Substitutions in a nanobody against a YecA family protein

The surface this nanobody covers on its target, a YecA family protein from Comamonas, is built mostly from helices, with a short glycine- and proline-containing loop among them. It is rich in acidic side chains, interspersed with aromatic and aliphatic ones. The nanobody meets it with two of its binding loops, CDR2 and CDR3. Every structure and binding outcome described here is a computational prediction, not a measurement.

The target sequence, which may be one domain of the protein: MSTTLEQLFSQFTNAAQAARDQQDKWLIIDPVYEHLETLQDAALEQVLPHILTLIETYPELDYGGPGPFGSLIEEHPMAAYTPALLASLERQPSVQVMGWLDRTMRVDEDFQRGDPNPVGAAEFAAVLRKIVDSPLASDECKEFAQISLKELK

The starting nanobody: DVQLVESGGGLVQPGGSLRLSCAASGFTFSDYAMSWFRQAPGKEREFIGAITKRTLRTYYADSEKGRFTISRDNSKNTLYLQMNSLRPEDTAVYYCAAAKFPAGDRLHYYKYWGQGTLVTVSS

Folding the sequences together gives this model.
């Protein structure tokens, strides 16, 4: 299992590098879709660190929306992934991870009661404020963070 | 045999509403993400949005700004599209499609497609 994930994410890392160098997001998005059932078969706690490491290495890439990684993650309860998303933003800001976490703040009350989110709006806002001033954040990341802060209220 | 059958299309005046249904059979509906597409005359097929298989998370194309709502009822094997505040530009054939995961406008990942239902918005 771990050897298979390591091999697959080594392949994805090469694909992400190619996607950046050729400015073609499909070079990483398509291989992830092609292997998504394999990723789904593994436990999320084993897969999610690999996903976040990849994104933290290539934080400027567009991994899609809904995207293959996002669709895999969002079939799990928010408690299973939102703390890891917040930690990822502390290590390396990315629009992709900010966007995933922002989506968890916009669900209605009925959804929230059935799927509690351990990361609250205040905690997310604190990280967004750090991103606005972060030397690790691109201009696009900073712009996203400013918009997200305004809409959180 | 797998079937996706859209229904609920028809003629509607601008500003009106329609609810489309997509009835699924021949596969385990709750194992698939479901999507809506449309194709206006002379245009490419356009992604409208998707809904996940069990957590019911929704994704909408950037061009959609809250006029359309996607829902599903796994107990009835049915996908829905609620369309409000319809405009003449919404005139199109509407298709439902199934994929193991939401794939946006990347059409080759969709395993099953309906035959479509026509929506005409005209005064």
């Amino acid at each position: 299992m771990s050897t298979t994930l390591e091999q697959l994410f080594s392949q994805f890392t090469n694909a992400a590098q190619a996607a950046r160098d050729q400015q073609d997001k499909w070079l990483i998005i398509d291989p992830v879709y092609e292997h998504l059932e394999t990723l789904q078969d593994a436990a999320l706690e084993q897969v999610l660190p690999h996903i976040l490491t990849l994104i933290e290495t290539y934080p400027e890439l567009d991994y899609g929306g809904p995207g293959p990684f996002g669709s895999l993650i969002e079939e799990h309860p928010m408690a299973a992934y939102t703390p890891a998303l917040l930690a990822s933003l502390e290590r390396q800001p990315s629009v992709q991870v900010m966007g995933w976490l922002d989506r968890t703040m916009r669900v209605d009350e009925d959804f929230q009661r059935g799927d509690p989110n351990p990361v609250g709006a205040a905690e997310f806002a604190a990280v967004l404020r750090k991103i606005v001033d972060s030397p690790l954040a691109s201009d696009e990341c900073k712009e996203f963070a400013q918009i997200s802060l305004k809409e959180l209220k | 045999d797998v079937q996706l059958v859209e229904s609920g299309g028809g003629l509607v005046q601008p500003g009106g509403s329609l609810r489309l249904s997509c009835a699924a059979s021949g596969f385990t509906f709750s194992d698939y993400a479901m999507s809506w597409f449309r194709q206006a005359p002379g245009k490419e097929r356009e992604f409208i949005g998707a809904i996940t298989k069990r957590t019911l998370r929704t994704y909408y194309a950037d061009s959609e700004k809250g006029r359309f709502t996607i829902s599903r009822d796994n107990s009835k094997n049915t996908l829905y599209l609620q369309m409000n505040s319809l405009r003449p530009e919404d005139t199109a054939v509407y298709y439902c499609a199934a994929a193991k995961f939401p794939a946006g406008d990347r059409l080759h990942y969709y395993k099953y497609w309906g035959q479509g239902t026509l929506v005409t918005v005209s005064s």

Residues are numbered sequentially along each chain, not by an antibody scheme. CDR2 lies against the target's E74, E75 and R103, while CDR3 runs along the target from W26 to Q40 and reaches P66 and S71. Each variant makes one substitution in the current lead, the best design so far, and is compared with it. The starting nanobody is the first to hold that place.

Y109T, in CDR3, is predicted to bind much more weakly. The tyrosine rests against the target's Y33 and hydrogen bonds to both the side chain and the backbone of its D30. With threonine, the nanobody cannot be placed reliably on the target. Threonine also has a hydroxyl, but it is probably too short to reach D30, and it offers Y33 no ring.

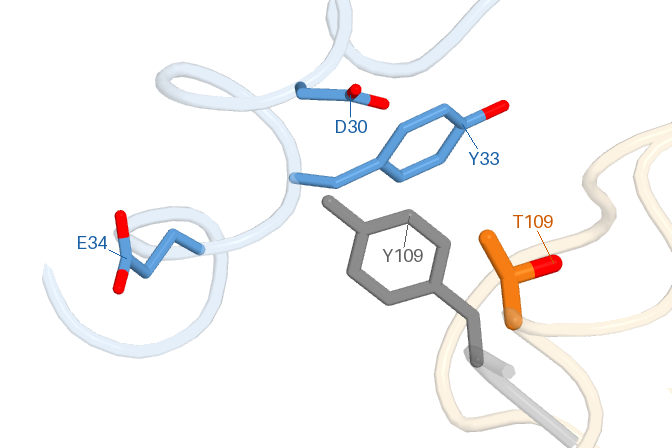
Y109T beside target residues D30, Y33 and E34, with the old side chain in gray, the new one in orange and the target's residues in blue. Only one of the repeated predictions is pictured each time, with dashes for its possible hydrogen bonds; the text goes by what most predictions agree on, which may be fewer bonds.

In CDR2, Y59G also makes predicted binding far weaker. Y59 lies against the target's P66, E74 and R103 and hydrogen bonds to E74, whereas the glycine variant yields no trustworthy complex. Removing the side chain probably leaves a gap at the interface and may loosen the backbone too.

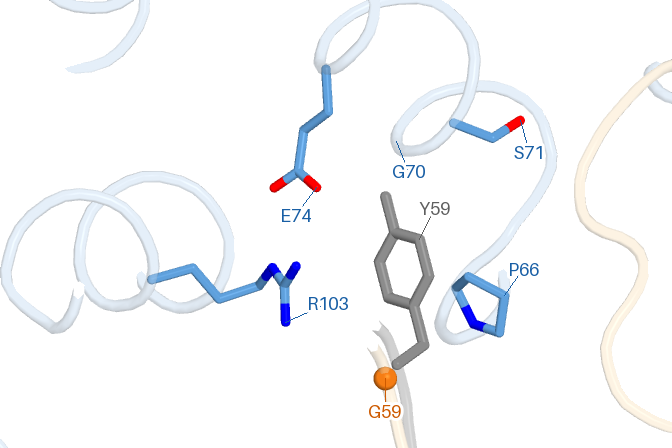
Y59G, laid onto the current lead's pose, near target residues P66, E74 and R103.

With T55E, also in CDR2, the nanobody is predicted to bind more weakly. Threonine nestles against the target's E74 and E75 and hydrogen bonds to the E74 backbone. Glutamate only leans on E75, and the backbone hydrogen bonds from binder residues 53 to 55 to E75 disappear. New contacts elsewhere, including a salt bridge from the binder's R57 to the target's D115, do not make up the difference. A longer, negative side chain plausibly unsettles this turn beside the target's glutamates.

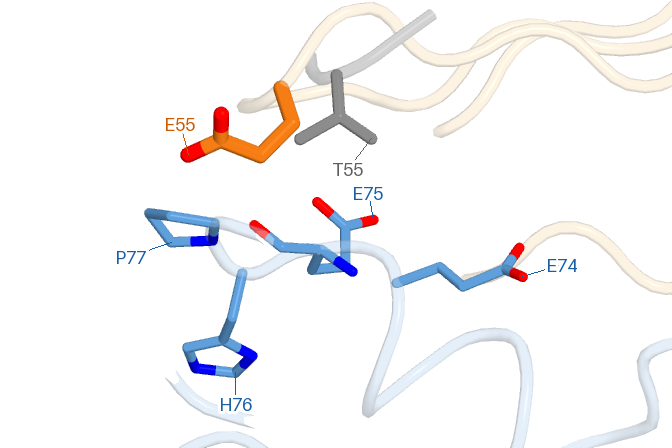
T55E with target residues E74, E75, H76 and P77.

The CDR3 substitution D105L is predicted to bind more tightly, and it becomes the current lead. Neither aspartate nor leucine makes a lasting contact with the target, so contacts do not explain the gain. One possibility is that shedding a negative charge helps near an acidic surface; another is that leucine favors the loop's bound shape.

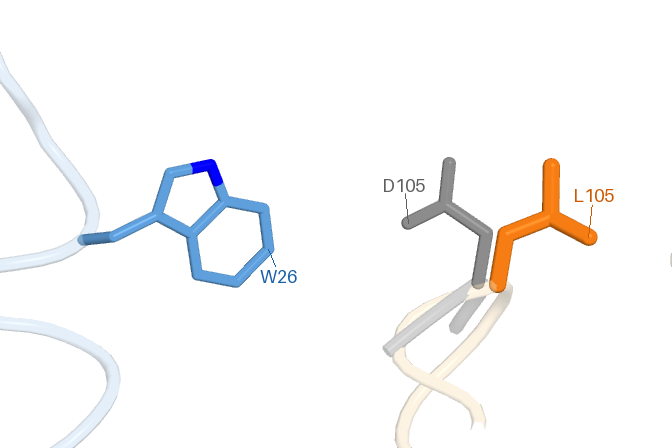
D105L with the target's W26.

P102I, made on top of D105L, tightens predicted binding again. In CDR3, proline touches the target's S71 and hydrogen bonds through its backbone to Y33. Isoleucine keeps the bond to Y33, adds a backbone hydrogen bond to S71 and settles against P66. Unlike proline, it has a backbone NH to donate, which may account for the gain along with its nonpolar side chain. The current lead now carries P102I/D105L.

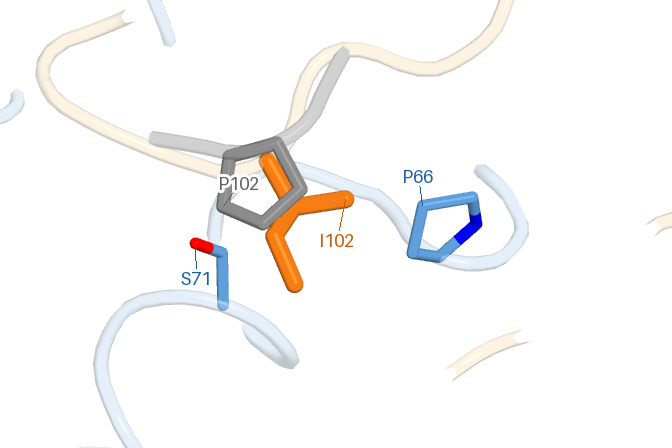
P102I with target residues P66 and S71.

Back in CDR2, R57P is predicted to bind far more weakly. The arginine stretches along the target's E74 and F111 and hydrogen bonds to its Y81. No dependable binding arrangement emerges with proline, which lacks that reach and may also distort the backbone.

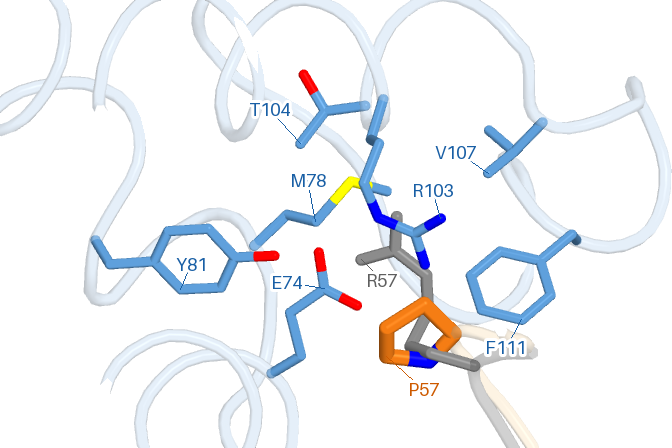
R57P, laid onto the current lead's pose, among target residues including E74, Y81, R103 and F111.

Predicted binding is also much weaker for R57K, and the nanobody's placement is again uncertain. Lysine preserves the positive charge, so charge alone seems insufficient. Arginine ends in a flat guanidinium group, which may lie against the target's E74 and F111 while bonding to Y81 in a way that lysine's amine cannot.

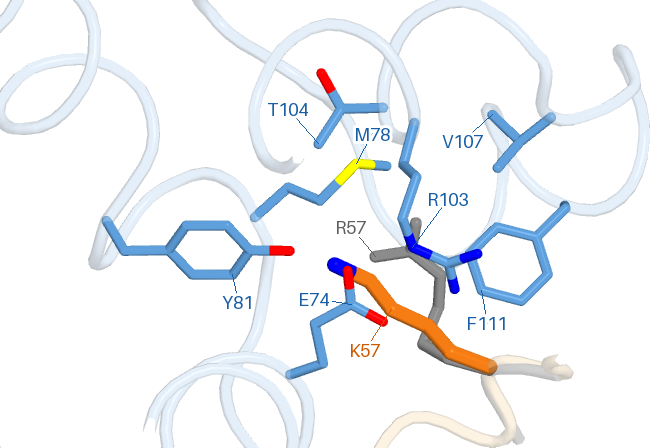
R57K, laid onto the current lead's pose, with target residues including E74, Y81 and F111.

One position earlier, L56E is predicted to bind much more weakly. The leucine only grazes the target's F111, yet the glutamate variant has no well-defined position on the target. So marginal a contact hardly explains the drop. A likelier cause is the added negative charge in a loop that binds the target's E74 and E75.

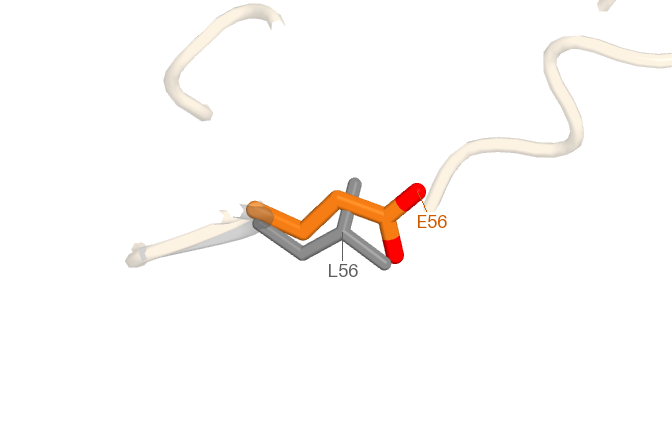
L56E, laid onto the current lead's pose, with no target residue close enough to be drawn.

Y59K gives a nanobody predicted to bind far more weakly. In the current lead, this tyrosine sits against the target's P66 and R103 and hydrogen bonds to E74; with lysine, the complex is too uncertain to read contacts from. Lysine could in principle pair with E74, but it lacks a broad ring and would bring a positive charge near R103, and either could count against it.

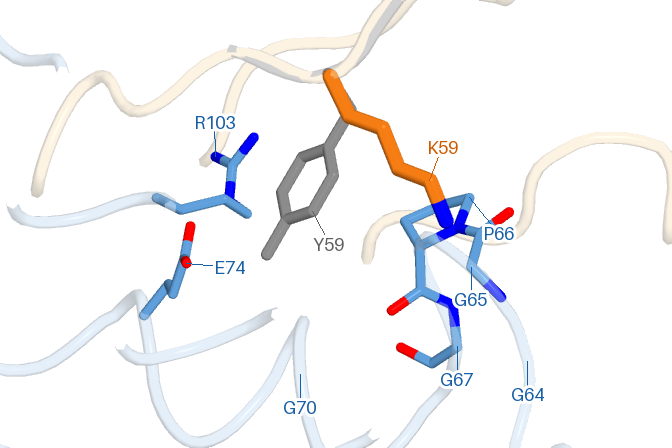
Y59K, laid onto the current lead's pose, near target residues G65, P66, E74 and R103.

H108K, in CDR3, is predicted to bind more tightly. Histidine has no persistent partner on the target, while lysine forms a salt bridge with the target's E34. Histidine is mostly uncharged at neutral pH, so a longer, reliably positive side chain seems better suited to this acidic helix. The substitution is kept, making the current lead P102I/D105L/H108K.

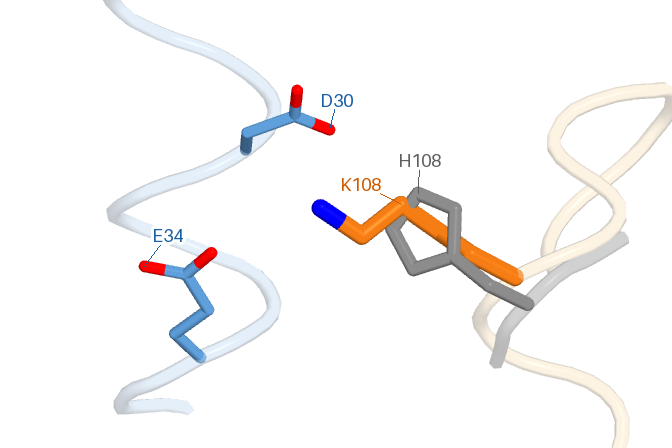
H108K with target residues D30 and E34.

L56G leaves predicted binding about the same, and the current lead keeps its leucine. Both residues merely brush the target's F111. Nearby, the binder's Y59 trades its contacts with the target's G65 for ones with E74 and R103, and the binder's T55 loses touch with the target's H76. Since the leucine side chain appears dispensable, the trouble with L56E probably comes from what glutamate adds.

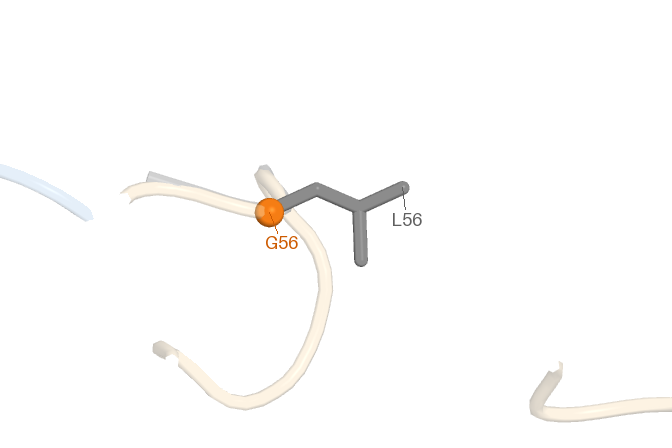
L56G, with no target residue near enough to be shown.

The Y59W variant is predicted to bind about as tightly as the current lead and is not carried forward. In that lead, tyrosine lies on the target's G65 and P66 and hydrogen bonds to the G65 backbone. Tryptophan covers G65 and P66, also reaches E74 and R103, and hydrogen bonds to E74 instead. Set beside glycine and lysine, it suggests that this position needs a large aromatic side chain, perhaps one that can donate a hydrogen bond.

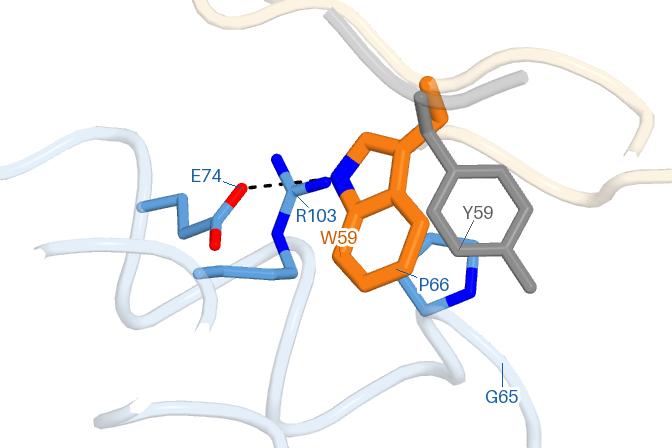
Y59W with target residues G65, P66, E74 and R103.

A103F, in CDR3, weakens predicted binding sharply. Both alanine and phenylalanine touch the target's Y33, but other contacts give way. The binder's K53 loses its hydrogen bond to the target's Q40, K100 its salt bridge to the target's E37, and F101 its contact with the target's S71. The space seems to fit a methyl group, and a ring probably pushes the surrounding interface out of position.

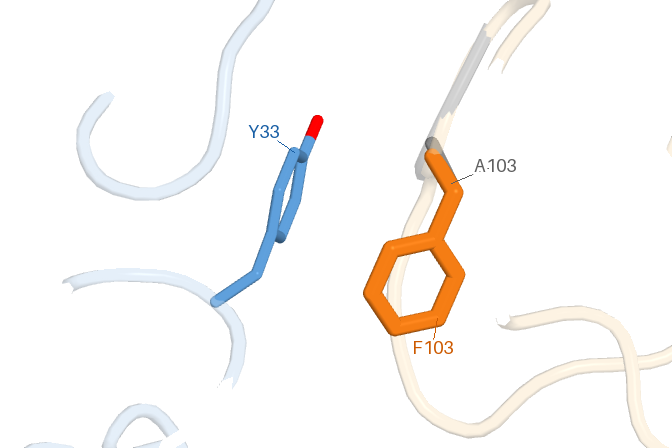
A103F with the target's Y33.

With R57I, the nanobody is expected to bind much more weakly. Isoleucine still touches the target's E74 and F111 and also meets R113, but the salt bridge to E74 and hydrogen bond to Y81 that arginine makes in the current lead are gone. Removing a positive charge from beside the target's R103 evidently does not compensate. Together with proline and lysine, this points to a need for arginine's combination of shape, charge and hydrogen bonding.

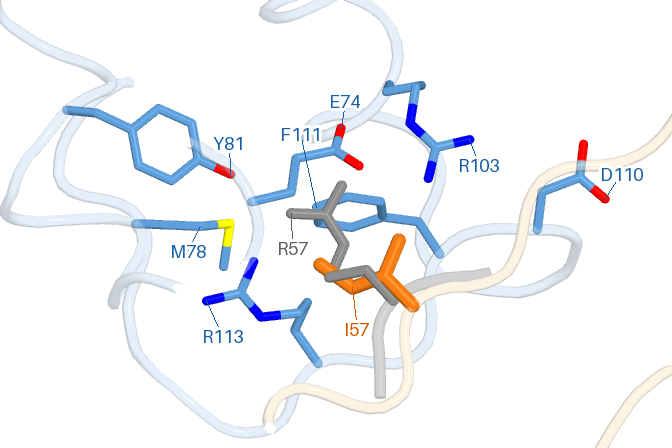
R57I among target residues including E74, Y81, R103, F111 and R113.

F101L is predicted to bind more weakly. This CDR3 phenylalanine spans the target's L36, E37, Q40 and S71. Leucine keeps L36 and S71 but exchanges E37 and Q40 for P68 and L72. The binder's K53 also loses its hydrogen bond to Q40, and its Y59 shifts from the target's G65 toward E74 and R103. Leucine preserves the nonpolar character, but apparently fills the site less well than a flat ring.

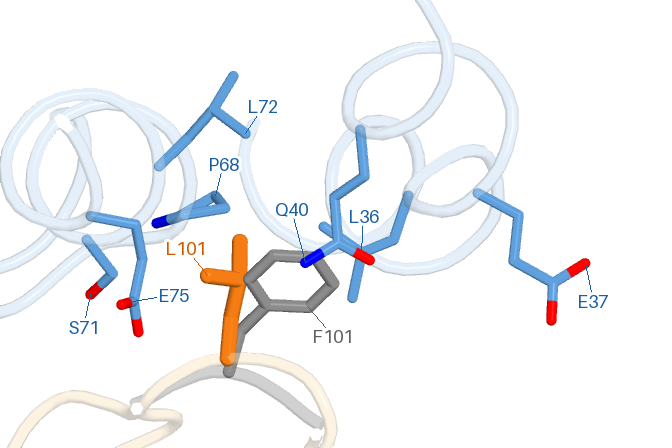
F101L with target residues including L36, E37, Q40, P68, S71 and L72.

For T55V, predicted binding is far weaker. In the current lead, threonine touches the target's E75 and H76 and hydrogen bonds to the E74 backbone. Valine touches E75 and F111 and makes no such bond, while in CDR3, F101 and A103 lose contact with the target's S71 and Y33, respectively. Valine is nearly threonine's shape, with a methyl in place of the hydroxyl, so the hydroxyl is probably what matters. T55E loses the same bond.

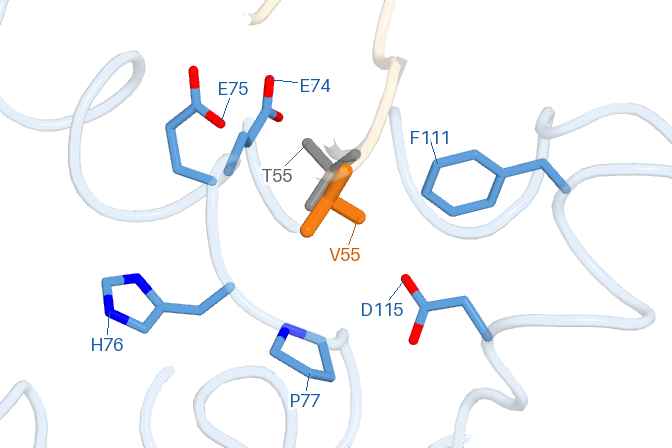
T55V with target residues including E74, E75, H76 and F111.

F101R is predicted to bind much more weakly. Arginine retains contact with the target's L36, Q40 and S71 and hydrogen bonds to Q40, but no longer lies against E37. As with leucine, the binder's K53 gives up its bond to Q40 and Y59 moves toward the target's E74 and R103. Burying a charge beside the nonpolar L36, with no salt bridge to offset it, is probably costly even on an acidic target.

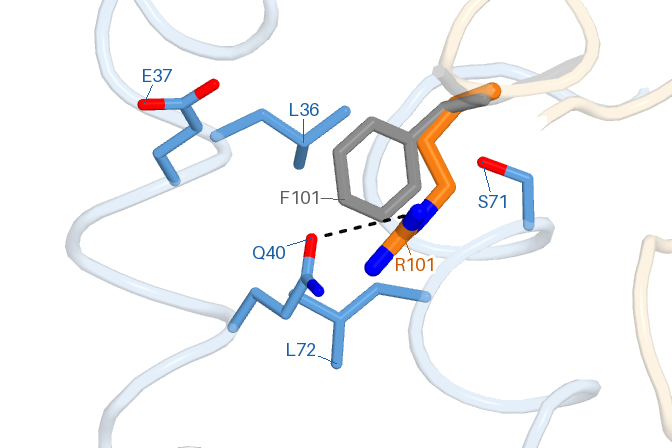
F101R with target residues L36, E37, Q40, S71 and L72.

The F101Y variant is predicted to bind more weakly. Tyrosine stays against the target's L36 and Q40 and gains a hydrogen bond to Q40, but loses contact with E37 and S71. The salt bridge from the binder's K100 to E37 goes too. Accommodating the hydroxyl may shift the ring, at a greater cost than the new bond repays.

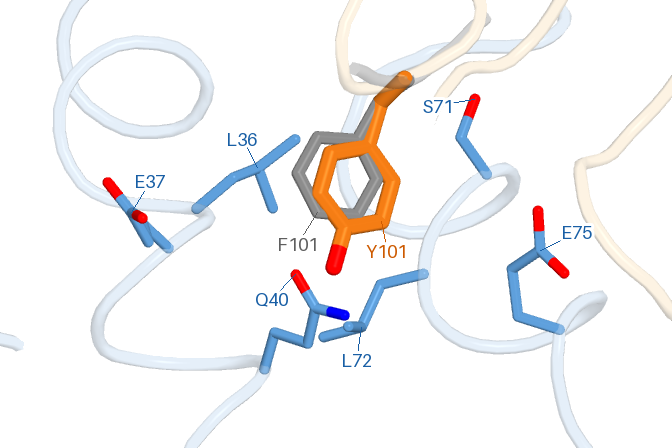
F101Y with target residues including L36, E37, Q40 and S71.

The best design of the series is P102I/D105L/H108K, with all its substitutions in CDR3. It is predicted to bind much more tightly than the starting nanobody, and its interface is modelled with confidence.

Its sequence: DVQLVESGGGLVQPGGSLRLSCAASGFTFSDYAMSWFRQAPGKEREFIGAITKRTLRTYYADSEKGRFTISRDNSKNTLYLQMNSLRPEDTAVYYCAAAKFIAGLRLKYYKYWGQGTLVTVSS

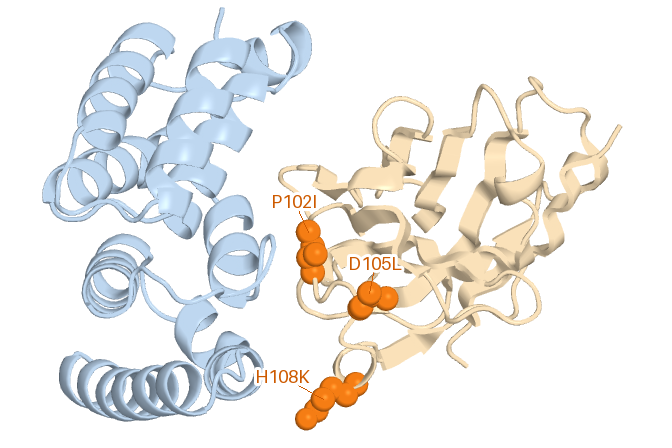
The whole final complex, with the target in pale blue, the nanobody in pale orange and the side chains of P102I/D105L/H108K as orange spheres.

Against this target, the predictions favor a CDR2 with precise polar contacts around the target's E74 and E75. That means threonine at binder position 55 to bond to the E74 backbone, arginine at 57 to engage E74, Y81 and F111, and a large aromatic residue at 59, where tyrosine and tryptophan do about equally well. Position 56 can do without its side chain.

In CDR3, they favor phenylalanine at 101 against the target's L36, isoleucine over proline at 102, a small alanine at 103 against the target's Y33, and tyrosine at 109 to reach the target's D30. Lysine at 108 adds a salt bridge to the target's E34, and leucine is preferred to aspartate at 105 for reasons the contacts leave open. The changes to avoid, by these predictions, are negative charge at 55 or 56, bulk at 103, a polar or charged group at 101, and loss of the ring at 59 or 109. Even look-alike substitutions such as T55V and R57K carry a large cost in predicted binding.